User: A tryptophan on a target helix, next to a methionine, a lysine and a valine of the binder, marks this site on a Bacteroidales cyclic nucleotide-binding domain-containing protein.

The target: METFEECLCRRSGLTMEEVEALKAHMTRLEIQKGETLVRKGGRNTNIYIIVKGIWRASYINTDGNDITLWFASKGDLLFSSWCFVGNVPSMITLESMSDSVVYGISREAAEEFFMSSVEAARIGRRLYEKEIFEVERWLLGSGAPKARDRYETLLAEKAELLQHVPLKYIASYLFITPQSLSRIRAELARGEGKRHSV

The starting 88-residue minibinder: SDDDDKEERLEFSKGMLEKLEIVKRRLLALLYPDAKSDPALAKKVAKKIAKFLKEIIKKMAPEVREEAKKLRKDFKDSFNKIIEELNK

Modelled complex:
């Protein structure tokens, strides 16, 4: 199994030495399933990196519905852009879907570290570029107009989520109802010969 | 059916547009450190993102494309404001 450090090296292009330097500036936290690092309306300018666990980013739309924005797992960054960019209360909630371990650092400490040397700046640049790449991948994976295709992409890339995340949040992420998701799943379970004759 | 496909694409496009507003803010936040330390690199990355957003917008249902184009313009404008503020 790939360690957190190996995951960062692979995904971000950091050396093991660079990963250890980053960790030395961060605080390790253990978070229980169901807890949040950022709540709608809260203020938290910290940035976290997931060592272990599955997280959901969500918000409540004007109709009062809970909308899943994305999921995050080992090696991904957790933060609220509202707190970070606007220094205003968050419009999103970051909630743990499983028992988790994260490293955290304040925005101020991260900026101080990344500005301290050319080597430290490289670490920051690699982490942020990795996250931008993940947003692009997420947009491409979510680009299919048919819900069945979006679900099949999720199965191919992130099957682990299905073992930890309630189906209602998976459905919200795919822009469908839980009933539609159940139907798609049932069809795929039967699919080895039945769909061609209708 | 074609009607079911159109409805699904429209619902997806509306939901994606809503998510793109949030993703826009995330992208700006991720660009901010480079905008501060290496503005030329940040400008290059922001241009790449704007081009990528243009491609995503082409895949959306026609009913939401104009609003999505405004979102892309706002991303570019917001990034330029960040660059201007950091150069003071």
């Amino acid at each position: 199994m790939e360690t957190f450090e190996e995951c960062l090296c692979r995904r971000s292009g950091l050396t093991m030495e660079e990963v250890e330097a980053l960790k030395a500036h961060m605080t390790r936290l253990e978070i229980q399933k169901g807890e949040t690092l950022v709540r709608k309306g809260g203020r938290n300018t910290n940035i976290y990196i997931i060592v272990k666990g599955i997280w959901r980013a969500s918000y409540i739309n004007t109709d009062g519905n809970d909308i899943t924005l994305w999921f995050a797992s080992k090696g991904d960054l957790l933060f609220s852009s509202w707190c970070f960019v606007g220094n205003v209360p968050s419009m999103i909630t970051l909630e743990s879907m499983s028992d988790s371990v994260v490293y955290g650092i304040s925005r101020e400490a991260a900026e101080e570290f990344f500005m301290s040397s050319v080597e430290a700046a490289r670490i920051g640049r690699r982490l942020y570029e990795k996250e931008i790449f993940e947003v692009e991948r997420w947009l491409l994976g979510s680009g299919a107009p048919k819900a069945r295709d979006r679900y099949e992409t999720l199965l191919a890339e992130k099957a682990e989520l299905l073992q930890h995340v309630p189906l209602k949040y998976i459905a919200s992420y795919l822009f469908i109802t839980p009933q539609s998701l159940s139907r798609i799943r049932a069809e795929l379970a039967r699919g080895e010969g039945k769909r061609h004759s209708v | 059916s074609d009607d079911d496909d159109k409805e699904e694409r429209l619902e997806f496009s509306k939901g994606m547009l809503e998510k793109l507003e949030i993703v826009k803010r995330r992208l700006l936040a991720l660009l901010y450190p480079d905008a501060k330390s290496d503005p030329a690199l940040a400008k290059k990355v922001a241009k790449k993102i704007a081009k990528f957003l243009k491609e995503i917008i082409k895949k959306m249902a026609p009913e939401v494309r104009e609003e999505a184009k405004k979102l892309r313009k706002d991303f570019k404008d917001s990034f330029n404001k960040i660059i201007e503020e950091l150069n003071k």

How are its variants judged?

Advisor: Each is compared with the template, the best design so far. All structures and binding changes are computational predictions, not observations.

User: Evaluate L27M: better binder, worse binder, or equivalent?

Advisor: A worse binder, as predicted. Leu27, on the binder's first helix, rests against target Ile132 and Val135. Methionine keeps only Val135, and binder Met16 loses that target tryptophan, Trp138. The longer side chain may fit less well.

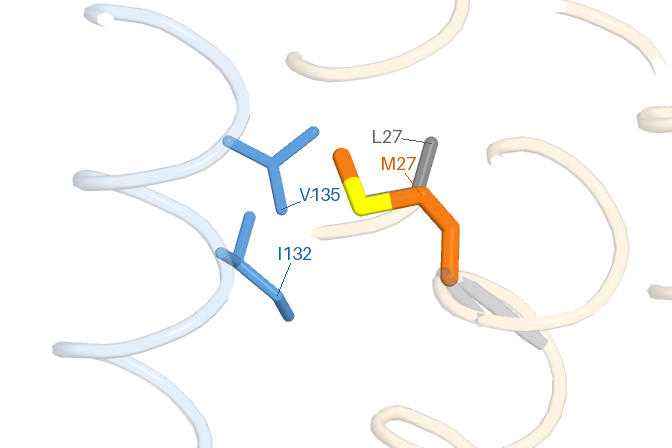
L27M beside target Ile132 and Val135, with the old side chain gray, the new one orange and target residues blue. In every panel, a dashed line is a polar contact in that particular model; a bond that most other predictions lack is treated as absent in the text.

User: Is the F12W variant a better binder than the template?

Advisor: Yes, it is predicted to be better. First-helix Phe12 touches target Ser142, Gly143 and Phe175. Tryptophan hydrogen-bonds to the Ser142 backbone, keeps the other two, and reaches Ala144, Pro145 and Arg150. Its broader ring and NH donor probably explain the gain. F12W joins the template.

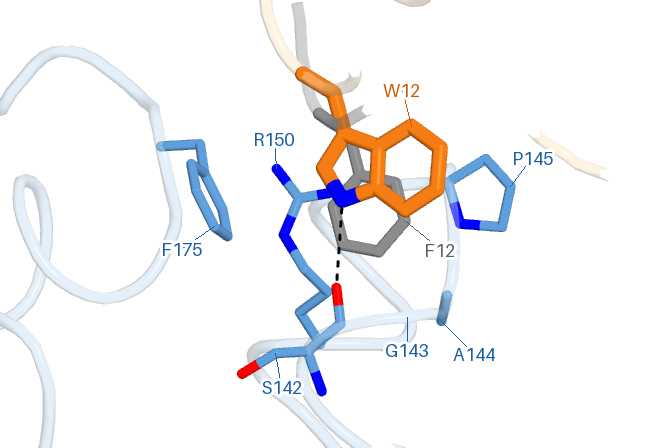
F12W with target Ser142, Gly143, Ala144, Pro145, Arg150 and Phe175.

User: Would E18M disrupt binding to the target?

Advisor: Yes, modelled binding suffers greatly. First-helix Glu18 hydrogen-bonds to target Tyr59. Methionine touches Tyr59 and Ile67 but loses that bond, which nonpolar contact apparently cannot replace. Binder Lys19 also loses its bond to the target's Ser172 backbone.

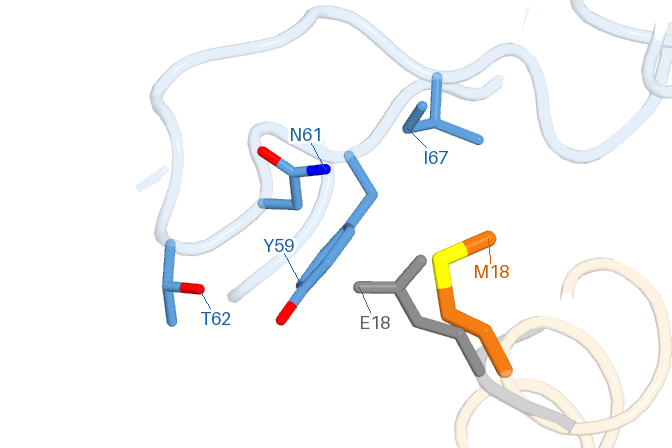
E18M with target Tyr59, Asn61, Thr62 and Ile67.

User: If M16Q and L30D went into the binder, would the complex be more or less stable?

Advisor: Far less stable, the prediction says. In the first helix, Met16 lies against target Trp138, Ser142 and Phe175, whereas glutamine only grazes the surface. Leu30 meets target Phe79, Tyr128, Glu131 and Ile132; aspartate keeps just Ile132. Binder Lys19 also loses its hydrogen bonds to the target backbone. Both mutations put polar groups in largely nonpolar surroundings, so either could be responsible.

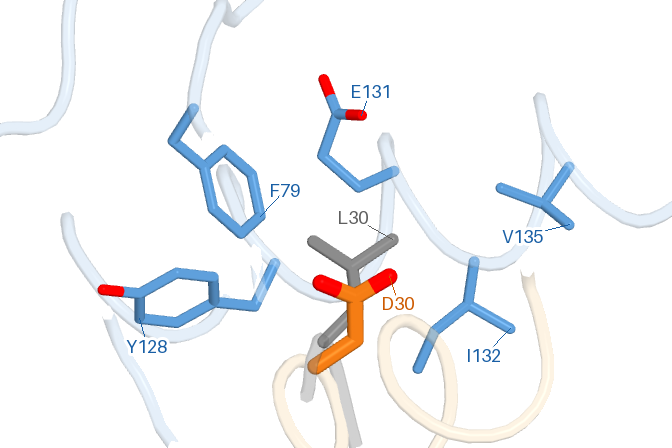
L30D with target Phe79, Tyr128, Glu131, Ile132 and Val135.

User: Evaluate R25D: better, worse, or equivalent?

Advisor: Worse in predicted binding. First-helix Arg25 leans on target Trp82. Aspartate keeps that contact and adds a hydrogen bond to it, and further bonds appear elsewhere, so the contacts do not explain the decline.

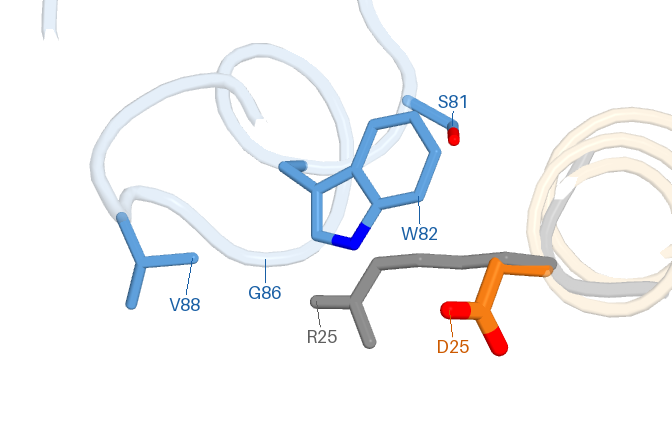
R25D with target Ser81, Trp82, Gly86 and Val88.

User: Does the K48Y variant bind better than the template?

Advisor: No, they are predicted to be on par. Lys48, on the binder's second helix, forms a salt bridge with target Glu136. Tyrosine hydrogen-bonds to it instead, seemingly an even trade. The template keeps lysine.

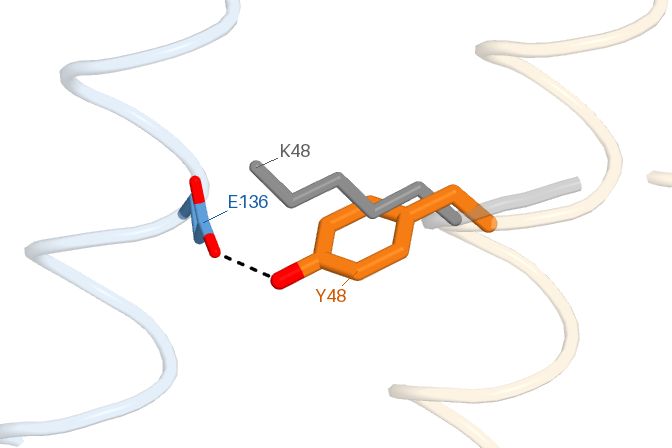
K48Y with target Glu136.

User: Would L27R disrupt binding?

Advisor: Yes, computed binding is far worse. The template's Leu27 touches target Val135. Arginine keeps this and bonds to the Ile132 backbone, but binder Met16, Lys19 and Val23 lose contacts with target Trp138, Ser172 and Trp70, respectively. A long, charged side chain on this nonpolar patch may displace the helix.

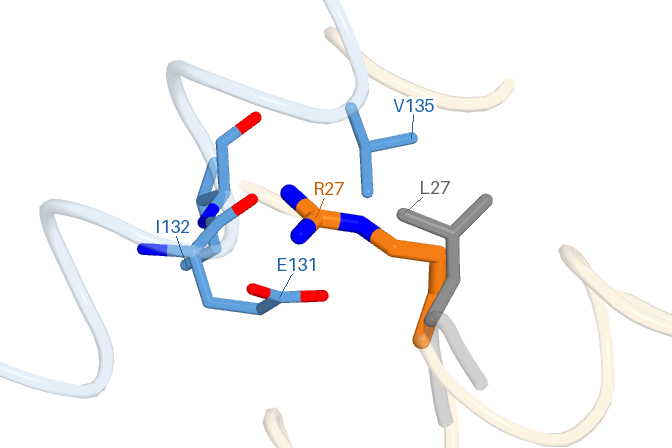
L27R with target Glu131, Ile132 and Val135.

User: With G15Y, would the complex be more or less stable?

Advisor: Less stable, as modelled. First-helix Gly15 only brushes target Phe175. Tyrosine settles against it and bonds to the Tyr173 backbone, but binder Trp12 loses its bond to target Ser142 and its contact with Arg150. The added ring may crowd that tryptophan.

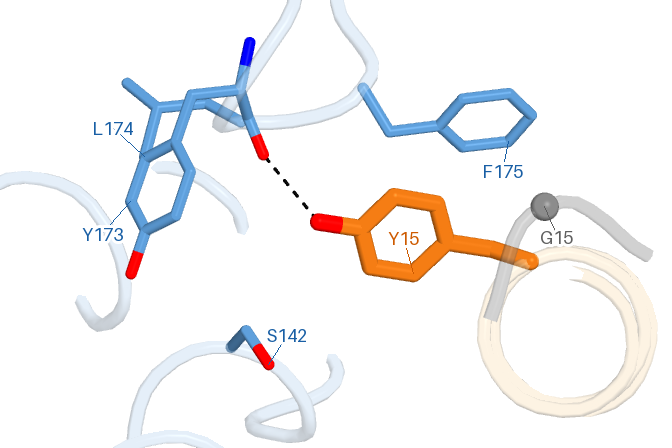
G15Y with target Ser142, Tyr173, Leu174 and Phe175.

User: Is L31S better, worse, or equivalent?

Advisor: It is expected to bind worse. First-helix Leu31 covers target Ile132, which serine hardly reaches. The loss of hydrophobic contact is the likely cost.

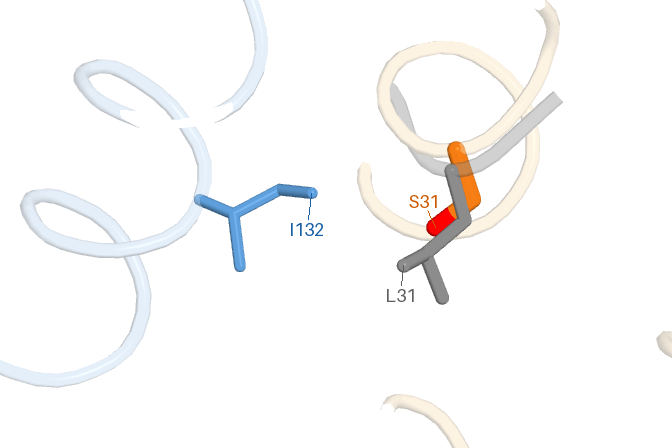
L31S with target Ile132.

User: Is the P33M variant a better binder than the template?

Advisor: Yes, it is the better predicted binder. Pro33, late in the first helix, touches target Tyr128. Methionine adds Phe84, while binder Leu20 gains target Trp138 and binder Lys36 forms a salt bridge with target Glu111. A flexible nonpolar chain plausibly suits the two aromatic rings, and removing proline may ease the helix. P33M joins F12W in the template.

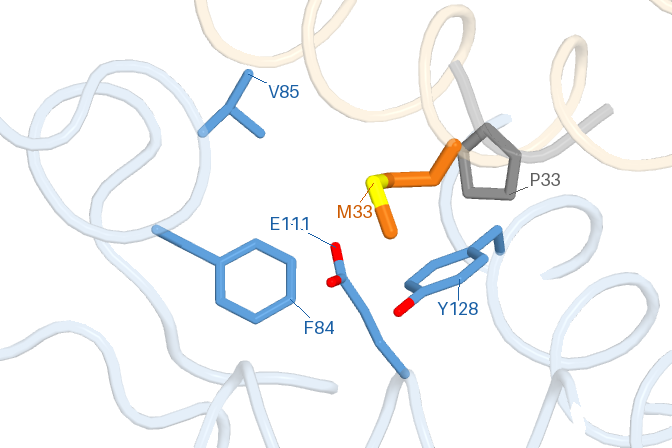
P33M with target Phe84, Val85, Glu111 and Tyr128.

User: Would E8L disrupt binding?

Advisor: No, modelled binding looks undisturbed. First-helix Glu8 only skims target Pro145, Lys146 and Ala147, and leucine makes no lasting contact. Binder Asp5 loses its salt bridge with Lys146 at no evident cost. The template keeps Glu8.

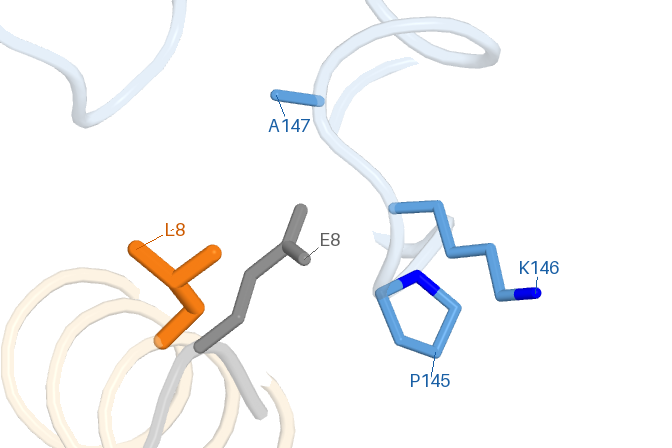
E8L with target Pro145, Lys146 and Ala147.

User: If E8R and L30V went in together, would the complex be more or less stable?

Advisor: Much less stable, by prediction. Arg8 trades glutamate's glancing contacts for no steady partner. Val30 keeps target Glu131 and Ile132 and gains Tyr128, but loses Phe79. Since position 8 tolerates leucine, the shorter side chain at 30 is the likelier cause, though arginine near target Lys146 could also be unfavorable.

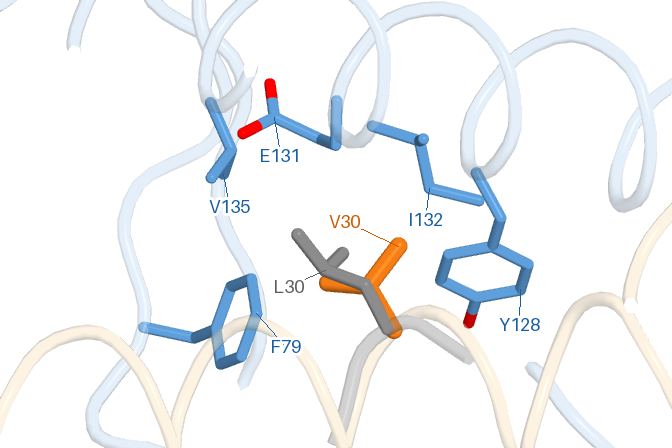
L30V with target Phe79, Tyr128, Glu131, Ile132 and Val135.

User: Evaluate M16Q with M33Q: better, worse, or equivalent?

Advisor: A far worse binder, as computed. Gln16 keeps target Phe175 but gives up Trp138 and Ser142, while Gln33 retains methionine's partners, Phe84 and Tyr128. Binder Lys19 loses its bonds to the target backbone at Ser172 and Tyr173. The contacts point toward position 16, but a polar amide may suit neither aromatic patch, and neither mutation appears alone.

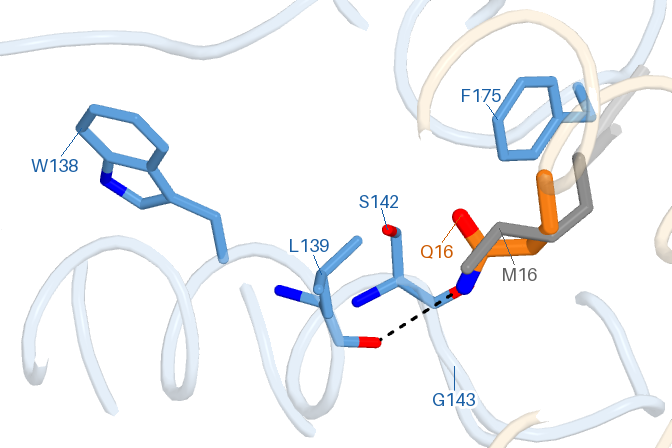
M16Q with target Trp138, Leu139, Ser142, Gly143 and Phe175.

User: Does the L27A variant bind better than the template?

Advisor: No, predicted binding is about equal. Alanine scarcely reaches target Val135, leucine's partner, though contacts appear elsewhere, including binder Asp34 with target Ile132. Given methionine and arginine, position 27 seems to tolerate shortening better than lengthening. Leu27 stays.

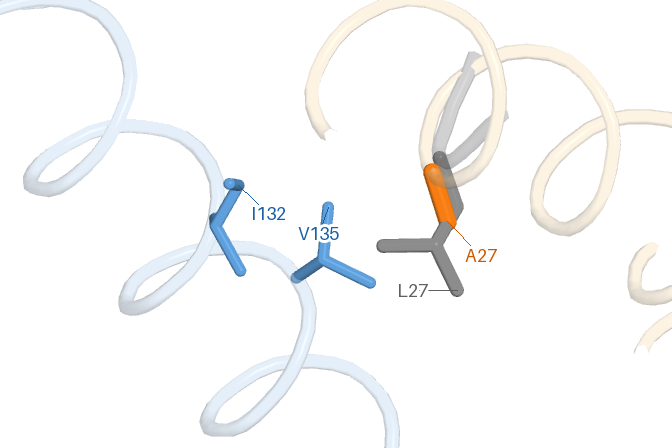
L27A with target Ile132 and Val135.

User: Would D34L with F52L disrupt binding?

Advisor: No, the pair enhances predicted binding. First-helix Asp34 sits near the like charge of target Glu129, whereas leucine nestles against Arg125, Glu129 and Ile132. On the second helix, Phe52 touches target Glu136 and Leu139, while leucine meets Leu139 and Leu140. Relieved repulsion and a better nonpolar fit may both help, but their shares cannot be separated. Both mutations join the template.

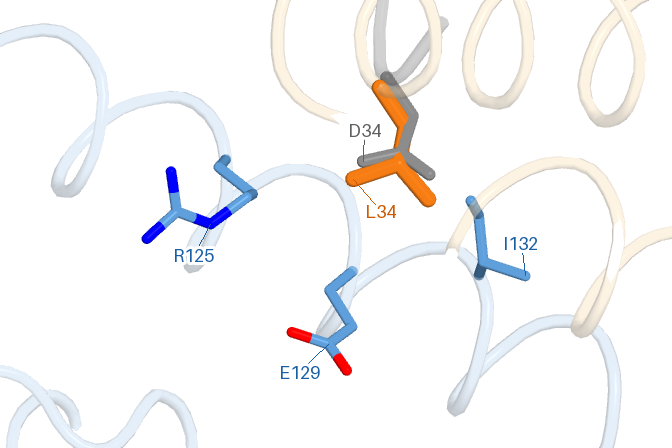
D34L with target Arg125, Glu129 and Ile132.

User: Which design is best overall?

Advisor: The one carrying F12W, P33M, D34L and F52L. It is predicted to bind far better than the start, and its interface is modelled with confidence.

Its sequence: SDDDDKEERLEWSKGMLEKLEIVKRRLLALLYMLAKSDPALAKKVAKKIAKLLKEIIKKMAPEVREEAKKLRKDFKDSFNKIIEELNK

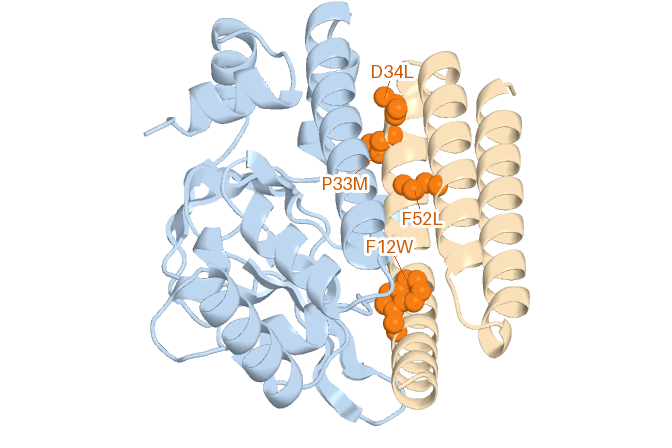
The final complex, with the target pale blue, the binder pale orange and side chains that differ from the start as orange spheres.

User: What does this target want from a binder?

Advisor: The predictions favor a first helix with a mostly nonpolar face: tryptophan at 12 against the target's Ser142 to Pro145 stretch, leucine at 31 on target Ile132, and methionine at 33 against target Phe84 and Tyr128. Paired mutations suggest, less directly, methionine at 16 and leucine at 30, 34 and second-helix position 52.

They also favor particular polar contacts, notably binder Glu18 with target Tyr59. Binder Lys19 bonds to the target backbone and binder Arg26 pairs with target Glu131, though no variant changes either. Arginine is preferred to aspartate at 25, while binder positions 8 and 48 show some freedom.

The predictions argue against longer side chains at binder position 27, a bulky ring at 15 and polar replacements on the nonpolar face, and probably against shortening Leu30 or placing a negative charge beside target Glu129. A new local contact is a poor trade when it appears to unsettle the rest of the helix.